Biochemist: A tryptophan sits in a loop at this site on FtsH, the cell division protein from Planctomycetota. What does a minibinder need in order to fit around it?

The target: MNTPERSQEICTAYHEAGHAVIALVFERPVQKVSILPDQRRLGHCELRKGVSRASQDRLEADILILLAGVVAEAIHSGTYNWTGAAMDLQSVRRLAVMRSGQGQADKLTRRLLAKTEHLLQQTRNWNAVEQIAAELIAKKSLSGRAARHYFEQMAK

The starting binder: QSIEEILKELTFKIAVEAFERYFEKNGGGKVNSKNSKDLLIIFMRFLEKADDIFKVLFFDSKKIEKIIQ

Modelled complex:
Amino acid sequence: MNTPERSQEICTAYHEAGHAVIALVFERPVQKVSILPDQRRLGHCELRKGVSRASQDRLEADILILLAGVVAEAIHSGTYNWTGAAMDLQSVRRLAVMRSGQGQADKLTRRLLAKTEHLLQQTRNWNAVEQIAAELIAKKSLSGRAARHYFEQMAK
Amino acid sequence: QSIEEILKELTFKIAVEAFERYFEKNGGGKVNSKNSKDLLIIFMRFLEKADDIFKVLFFDSKKIEKIIQ
């Protein structure tokens, strides 16, 4: 039975799993992954607060993590839901301008979108997305420890 | 919640809705579509310009309020 709410729930699960997997690829600890709605989002992926050696590499990783939601959803569905990712994309634009300036932000965004697609299409990463999405559909949320377990399991 | 915050939220929602209609009309964002990534770039520029759209709407409403009062 695929109601509109269940179809949206499945897409949200892939969206949040994409964030979590790419965050784990860049060794950013994940605190929680959830498809439970709040006032402004259908789900969320919380990253651990921490001190980072800030660099332009960190800004690119942040952009890749933000893009990972809409890209994972699109790999699953066959269609980019750009408007459903509007808040993520607003943040991507802000970071791309910060990283490269306004004149180069579009070029940077296209390059990092292609890189996000490549990363998520790697078999071990996509298998991790599939497993995390399945658990989110069943349980609505996961601890960061559980998400890391699924990610590391697929690295074997 | 201030009227300024309400207007900013509304301009963001207007931009999103306008692009939903545009994507429906133009075949959506199919993954292998030639134009899907160009549409992303255009959408992101609209989101960045949301404050400019808000300023136009807010300024016009203030002019109308002064005339009516």
């Amino acid at each position: 039975m695929n109601t509109p709410e269940r179809s949206q729930e499945i897409c949200t699960a892939y969206h949040e799993a994409g964030h979590a997997v790419i965050a784990l690829v860049f060794e950013r600890p994940v605190q929680k992954v959830s498809i439970l709605p709040d006032q402004r989002r259908l789900g969320h992926c919380e990253l651990r607060k921490g001190v980072s050696r800030a660099s332009q590499d960190r800004l690119e990783a942040d952009i890749l993590i933000l893009l990972a939601g809409v890209v994972a959803e699109a790999i699953h569905s066959g269609t980019y839901n750009w408007t459903g990712a509007a808040m993520d994309l607003q943040s991507v634009r802000r970071l791309a301008v910060m990283r490269s300036g306004q004149g180069q932000a579009d070029k940077l965004t296209r390059r990092l979108l292609a890189k996000t697609e490549h990363l998520l299409q790697q078999t071990r990463n996509w298998n991790a997305v599939e497993q995390i999405a399945a658990e989110l559909i069943a349980k609505k949320s996961l601890s960061g420890r559980a998400a890391r377990h699924y990610f590391e399991q697929m690295a074997k | 919640q201030s009227i300024e915050e309400i207007l900013k939220e509304l301009t963001f929602k207007i931009a999103v809705e306008a692009f939903e209609r545009y994507f429906e009309k133009n075949g959506g964002g199919k993954v292998n579509s030639k134009n899907s990534k160009d549409l992303l770039i255009i959408f992101m520029r609209f989101l960045e310009k949301a404050d400019d759209i808000f300023k136009v709407l807010f300024f016009d409403s203030k002019k109308i309020e002064k005339i009516i009062q």

Structural biologist: That is the target's Trp82. Every structure and binding outcome here is computed, not measured. Mutations are always in the binder, and the residues they touch belong to the target.

Biochemist: The first candidate changes Phe19 to Glu and Met44 to Phe. Phe19 touches Thr83; Met44 lies against Leu89, Val92, Arg93 and Thr109. Is that expected to raise or lower binding?

Structural biologist: Lower it, most likely. The binder shifts, Glu19 meets Trp82, and Phe44 loses Arg93. Either a charge beside tryptophan or a rigid ring replacing flexible methionine could be responsible.

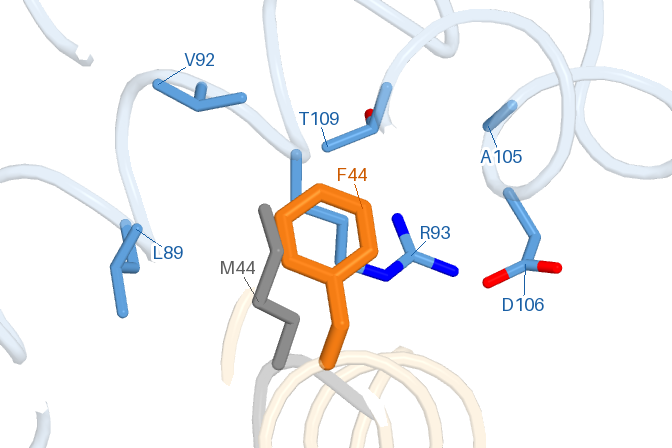
Met44 to Phe near target Leu89, Val92 and Arg93, with the old side chain gray, the new orange and target residues blue. Dashes in these pictures mark polar contacts in a single prediction; some don't hold up in repeat predictions, and the text doesn't count them.

Biochemist: Next, Val16 to Thr, Leu39 to Gln and Leu40 to Ile. Val16 touches Thr83, Leu39 nothing steadily, and Leu40 Trp82 and Leu89. Is predicted binding preserved, improved or reduced?

Structural biologist: Predicted to improve, making this the current lead. In a shifted pose, Thr16 meets Trp82, Gln39 hydrogen-bonds to it, and Ile40 adds Tyr80. Enclosing the tryptophan may help, though no single mutation can be credited.

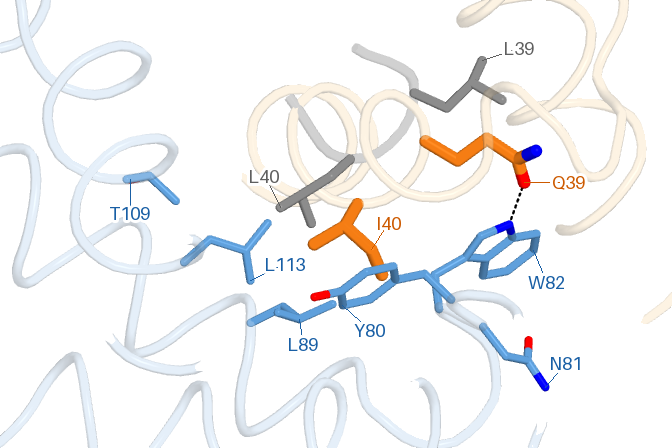
Leu40 to Ile and Leu39 to Gln near target Tyr80, Trp82 and Leu89.

Biochemist: Are Lys37 to Glu, Met44 to Ala and Asp51 to Glu expected to make a better or worse binder?

Structural biologist: Lys37 touches Tyr80 and Leu113 and forms a salt bridge with Glu117; Met44 retains its original contacts, and Asp51 has no steady partner. With all three changed, a worse binder is predicted. Glu37 keeps only Leu113, and Ala44 only Leu89. Reversing the charge near Glu117 is a plausible cost.

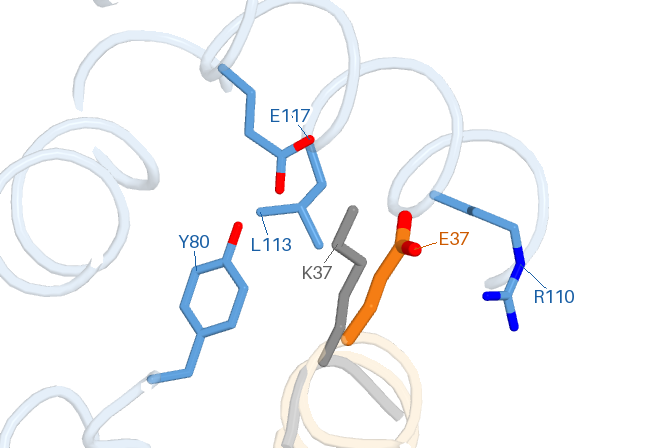
Lys37 to Glu near target Tyr80, Leu113 and Glu117.

Biochemist: Glu9 has no steady contact, while Ile41 touches Asp106, Thr109 and Arg110. With Glu9 to Phe and Ile41 to Val, does the modelled binder hold differently?

Structural biologist: Yes, it is expected to hold better, and this becomes the current lead. Phe9 makes no steady contact and Val41 loses Thr109, but binder Ile40 gains Val70. Perhaps the smaller valine lets their helix settle closer.

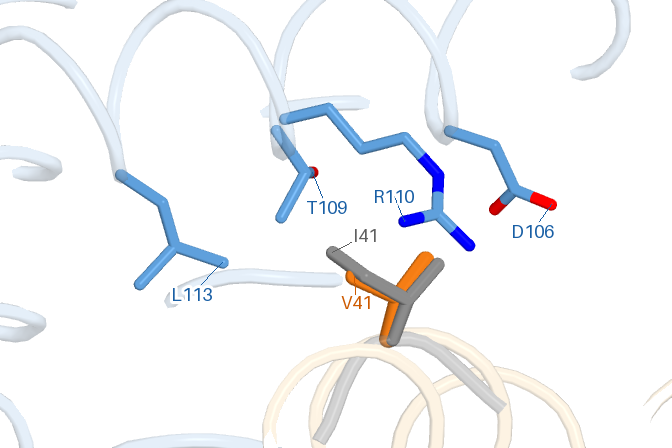
Ile41 to Val near target Asp106, Thr109 and Arg110.

Biochemist: Leu47 and Phe59 both touch Ala86 and Gln90, and Phe59 also Met87. Would Leu47 to Ala with Phe59 to Gln be expected to raise or lower binding?

Structural biologist: Lower it sharply, in the prediction. Neither replacement keeps a steady contact, and the binder moves. That target helix probably needs substantial nonpolar cover.

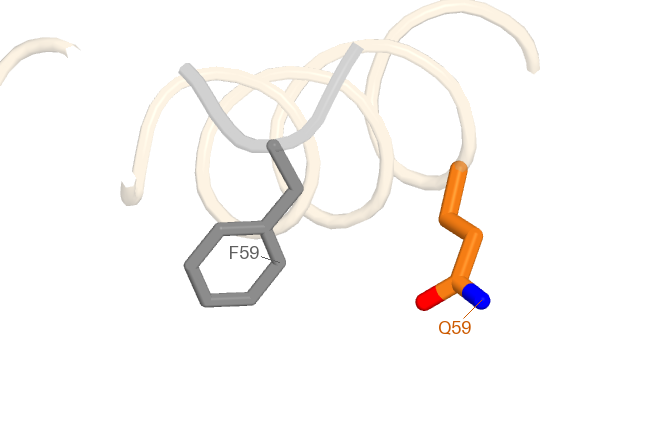
Phe59 to Gln, with the old binder overlaid on the new pose and no target residue close enough to draw.

Biochemist: What becomes of predicted binding with Met44 to Ala and Phe54 to Glu?

Structural biologist: Met44 still spans Leu89, Val92, Arg93 and Thr109; Phe54 has no steady partner. Predicted binding improves, so this is now the current lead. Ala44 touches only Leu89, yet binder Ile40 gains Leu113 and Leu47 gains Leu89. Alanine may allow closer packing, although Glu54, without target contacts, could also contribute. The earlier Ala44 candidate may have suffered from its other mutations.

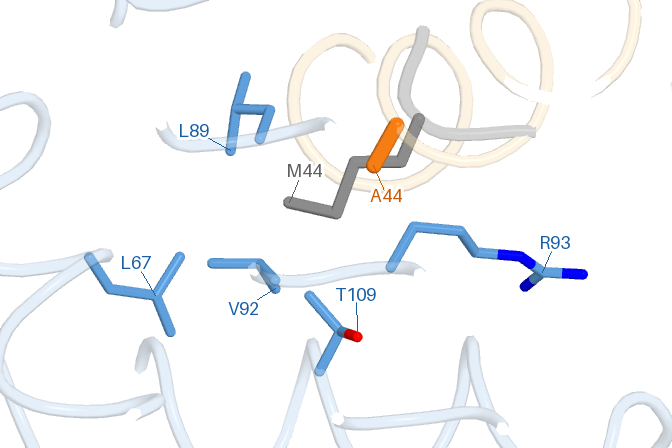
Met44 to Ala near target Leu89, Val92, Arg93 and Thr109.

Biochemist: Phe23 has no steady contact now. Ser36 hydrogen-bonds to Thr79 and the backbone of Tyr80, and rests against that tyrosine. Better or worse with Phe23 to Lys and Ser36 to Lys?

Structural biologist: A far worse binder, by prediction, with no reliable placement on the target. Lysine may be too long for serine's niche against the loop.

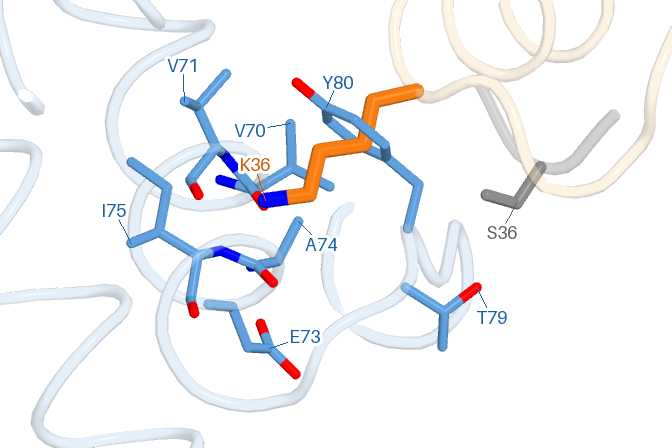
Ser36 to Lys, overlaid on the earlier pose, near target Ala74, Thr79 and Tyr80.

Biochemist: Suppose Ser36 to Lys, at that same loop, comes with Glu20 to Leu, where there is no steady contact. Does the computed hold change?

Structural biologist: Yes, it is expected to weaken greatly, and again no convincing complex emerges. Suspicion falls on the shared lysine.

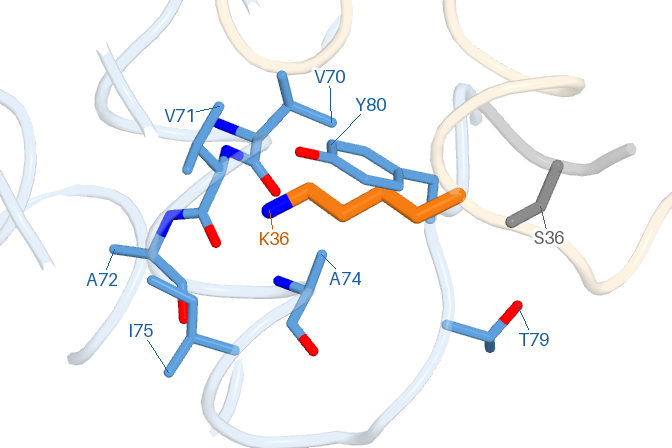
Ser36 to Lys, overlaid on the earlier pose, near target Val70, Thr79 and Tyr80.

Biochemist: Are Phe12 to Ile, Ser36 to Lys and Asp51 to Glu predicted to raise or lower binding? Of those, only the serine steadily touches the target.

Structural biologist: Most likely lower it a great deal. Lys36 touches Tyr80 and bonds to the Gly78 backbone, but serine's hydrogen bonds are gone. Ile12 stays clear and Glu51 grazes Gln90. Lysine's new bond seems a poor substitute.

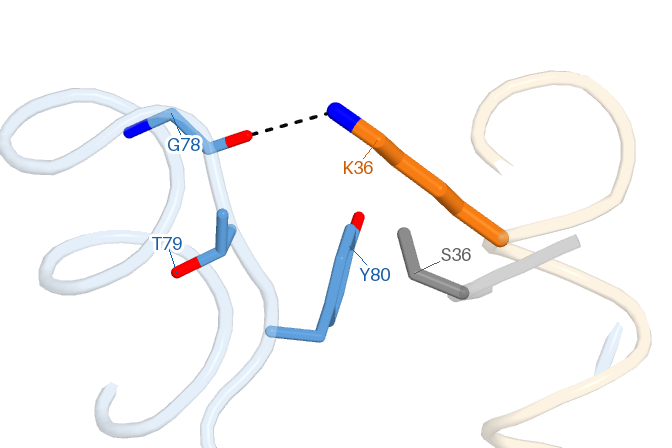
Ser36 to Lys near target Gly78, Thr79 and Tyr80.

Biochemist: Lys34 lacks a steady partner, while Lys37 still pairs with Glu117. Is modelled binding preserved, improved or reduced after Lys34 to Leu and Lys37 to Glu?

Structural biologist: Predicted to be greatly reduced, with no dependable pose. Repulsion from Glu117 could contribute, but the earlier Glu37 candidate suffered less, so Leu34 may matter too.

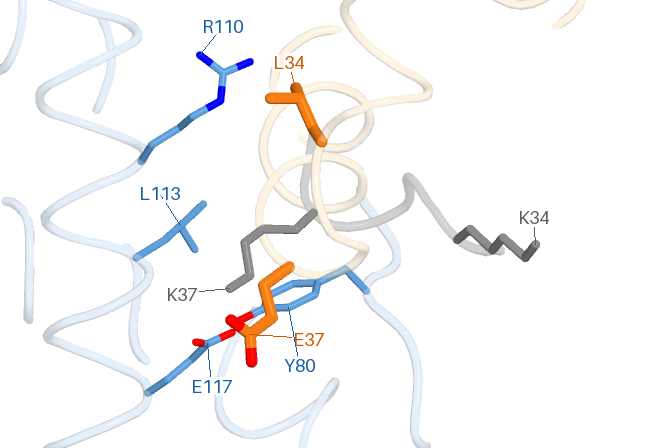
Lys37 to Glu and Lys34 to Leu, overlaid on the earlier pose, with target Tyr80, Leu113 and Glu117.

Biochemist: And Asp51 to Glu with Ile68 to Leu? Neither old residue steadily meets the target. Better or worse?

Structural biologist: Worse, as modelled. The replacements also stay clear, while binder Phe58 loses Trp82 and Phe59 loses Met87. Contacts at the mutated positions don't explain this.

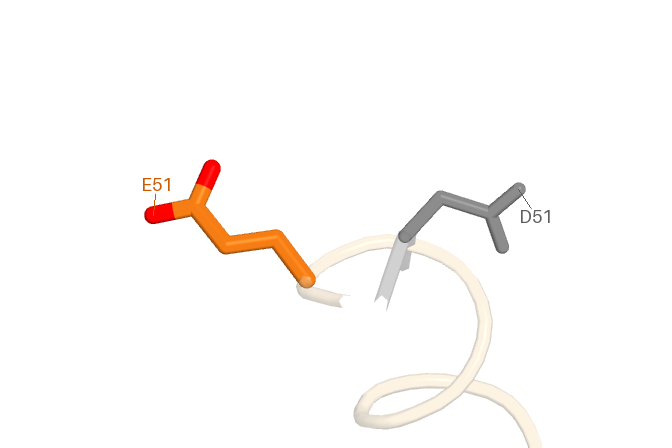
Asp51 to Glu, with no target residue close enough to draw.

Biochemist: Ala44 touches Leu89, and Glu65 just brushes Gln8 and Thr83. Do Ala44 to Trp and Glu65 to Arg alter the expected hold?

Structural biologist: Yes, the predicted hold is far weaker. Trp44 meets Arg93 instead, Arg65 has no steady contact, and the shifted binder loses Ser36's hydrogen bonds. The large ring probably props the helix away, consistent with the Phe44 result.

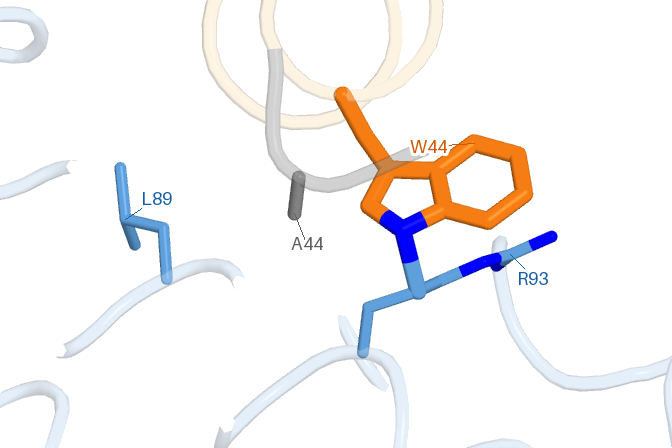
Ala44 to Trp near target Leu89 and Arg93.

Biochemist: Would Ile3 to Lys, Phe12 to Ile and Lys37 to Glu be expected to raise or lower binding? Only Lys37 has steady partners: Tyr80, Leu113 and Glu117.

Structural biologist: Lower it, most likely. The pose changes, with Glu37 against Arg110, Ile12 against Thr83 and Lys3 free. Every Glu37 candidate gives up the Glu117 salt bridge and fares worse, suggesting that positive charge belongs here.

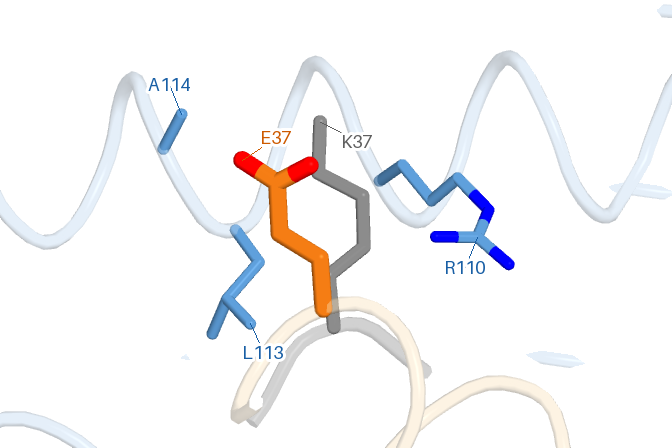
Lys37 to Glu near target Arg110 and Leu113, with the old binder overlaid on the new pose.

Biochemist: Ile40 nestles among Val70, Tyr80, Trp82, Leu89 and Leu113; Phe43 touches Trp82, Ala86 and Leu89. How does computed binding fare with Ile40 to Thr and Phe43 to Trp?

Structural biologist: It is predicted to drop steeply. The binder shifts, Thr40 retains just Trp82 and Leu113, and Trp43 just Leu89. Threonine is probably too small and polar for this hydrophobic patch, and tryptophan may be too bulky.

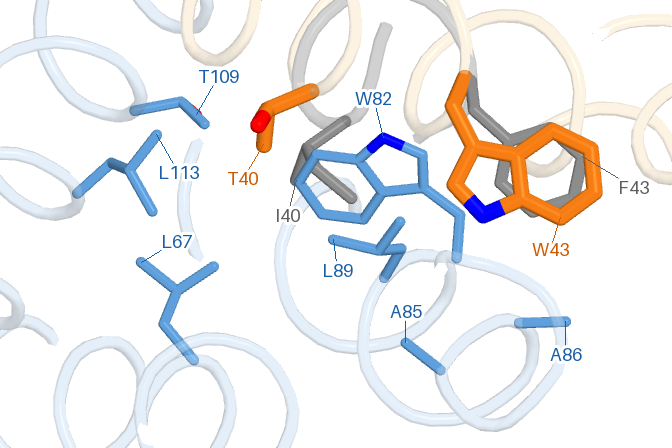
Ile40 to Thr and Phe43 to Trp near target Trp82, Leu89 and Leu113.

Biochemist: Phe19 now rests on Trp82, and Ser36 bonds to Thr79 and Tyr80. Are Phe19 to Trp and Ser36 to Asp predicted to give a better or worse binder?

Structural biologist: A much worse one computationally, without a trustworthy pose. Aspartate is short but cannot normally donate a hydrogen bond, so serine's hydroxyl may matter as well as its size. Trp19 might also crowd Trp82.

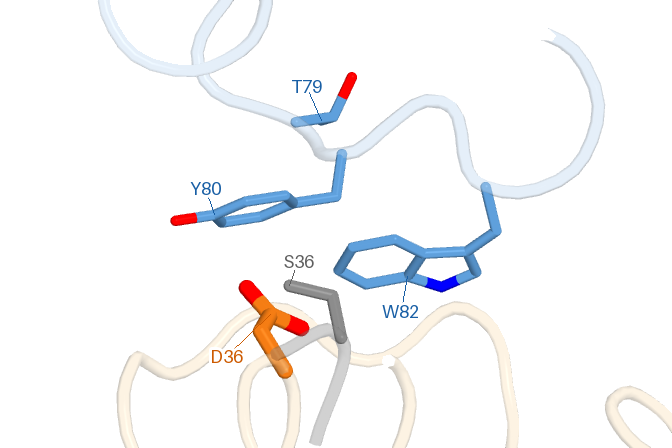
Ser36 to Asp near target Thr79, Tyr80 and Trp82.

Biochemist: Thr16 touches Trp82, and Lys66 skims Gln8. With Thr16 to Met and Lys66 to Asn, does the modelled binder hold differently?

Structural biologist: Yes, it is expected to hold less well. Met16 keeps Trp82 and adds Thr83, while Asn66 hydrogen-bonds to Gln8. Those added contacts leave the decline unexplained.

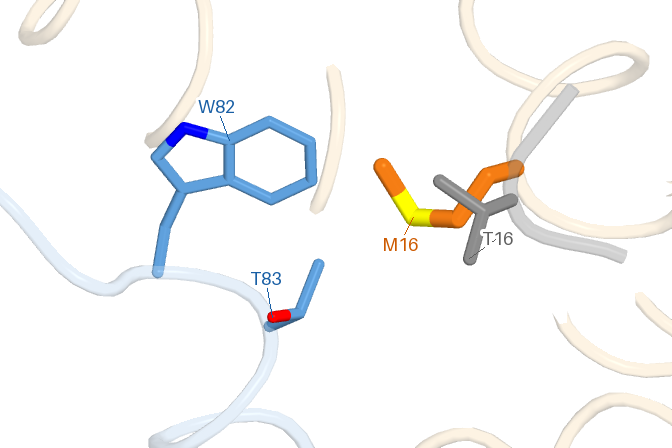
Thr16 to Met near target Trp82 and Thr83.

Biochemist: Which design comes out best?

Structural biologist: The current lead, carrying Glu9 to Phe, Val16 to Thr, Leu39 to Gln, Leu40 to Ile, Ile41 to Val, Met44 to Ala and Phe54 to Glu. It is predicted to bind far better than the start, with a confidently modelled interface.

Its sequence: QSIEEILKFLTFKIATEAFERYFEKNGGGKVNSKNSKDQIVIFARFLEKADDIEKVLFFDSKKIEKIIQ

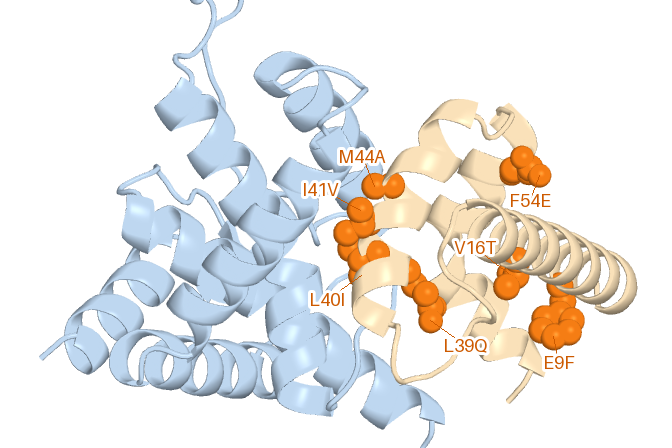
The final complex, with the target pale blue, the binder pale orange and side chains that differ from the start as orange spheres.

Biochemist: So what does this target want?

Structural biologist: The predictions favor surrounding target Trp82 with the binder's Thr16, Phe19, Ile40, Phe43 and Phe58, and covering the target helix around Ala86 with nonpolar Leu47 and Phe59. They favor a small hydroxyl at binder position 36, valine at 41 and alanine at 44. Binder Lys37 supplies positive charge for target Glu117, while binder Asp38, Arg45 and Glu48 pair with target Arg110, Asp106 and Arg93, respectively.

Because the mutations come in groups, individual effects remain inferences. Still, the predictions argue against lysine or aspartate at binder position 36, negative charge at 37, aromatic bulk at 44, and smaller or more polar side chains at 40, 47 and 59.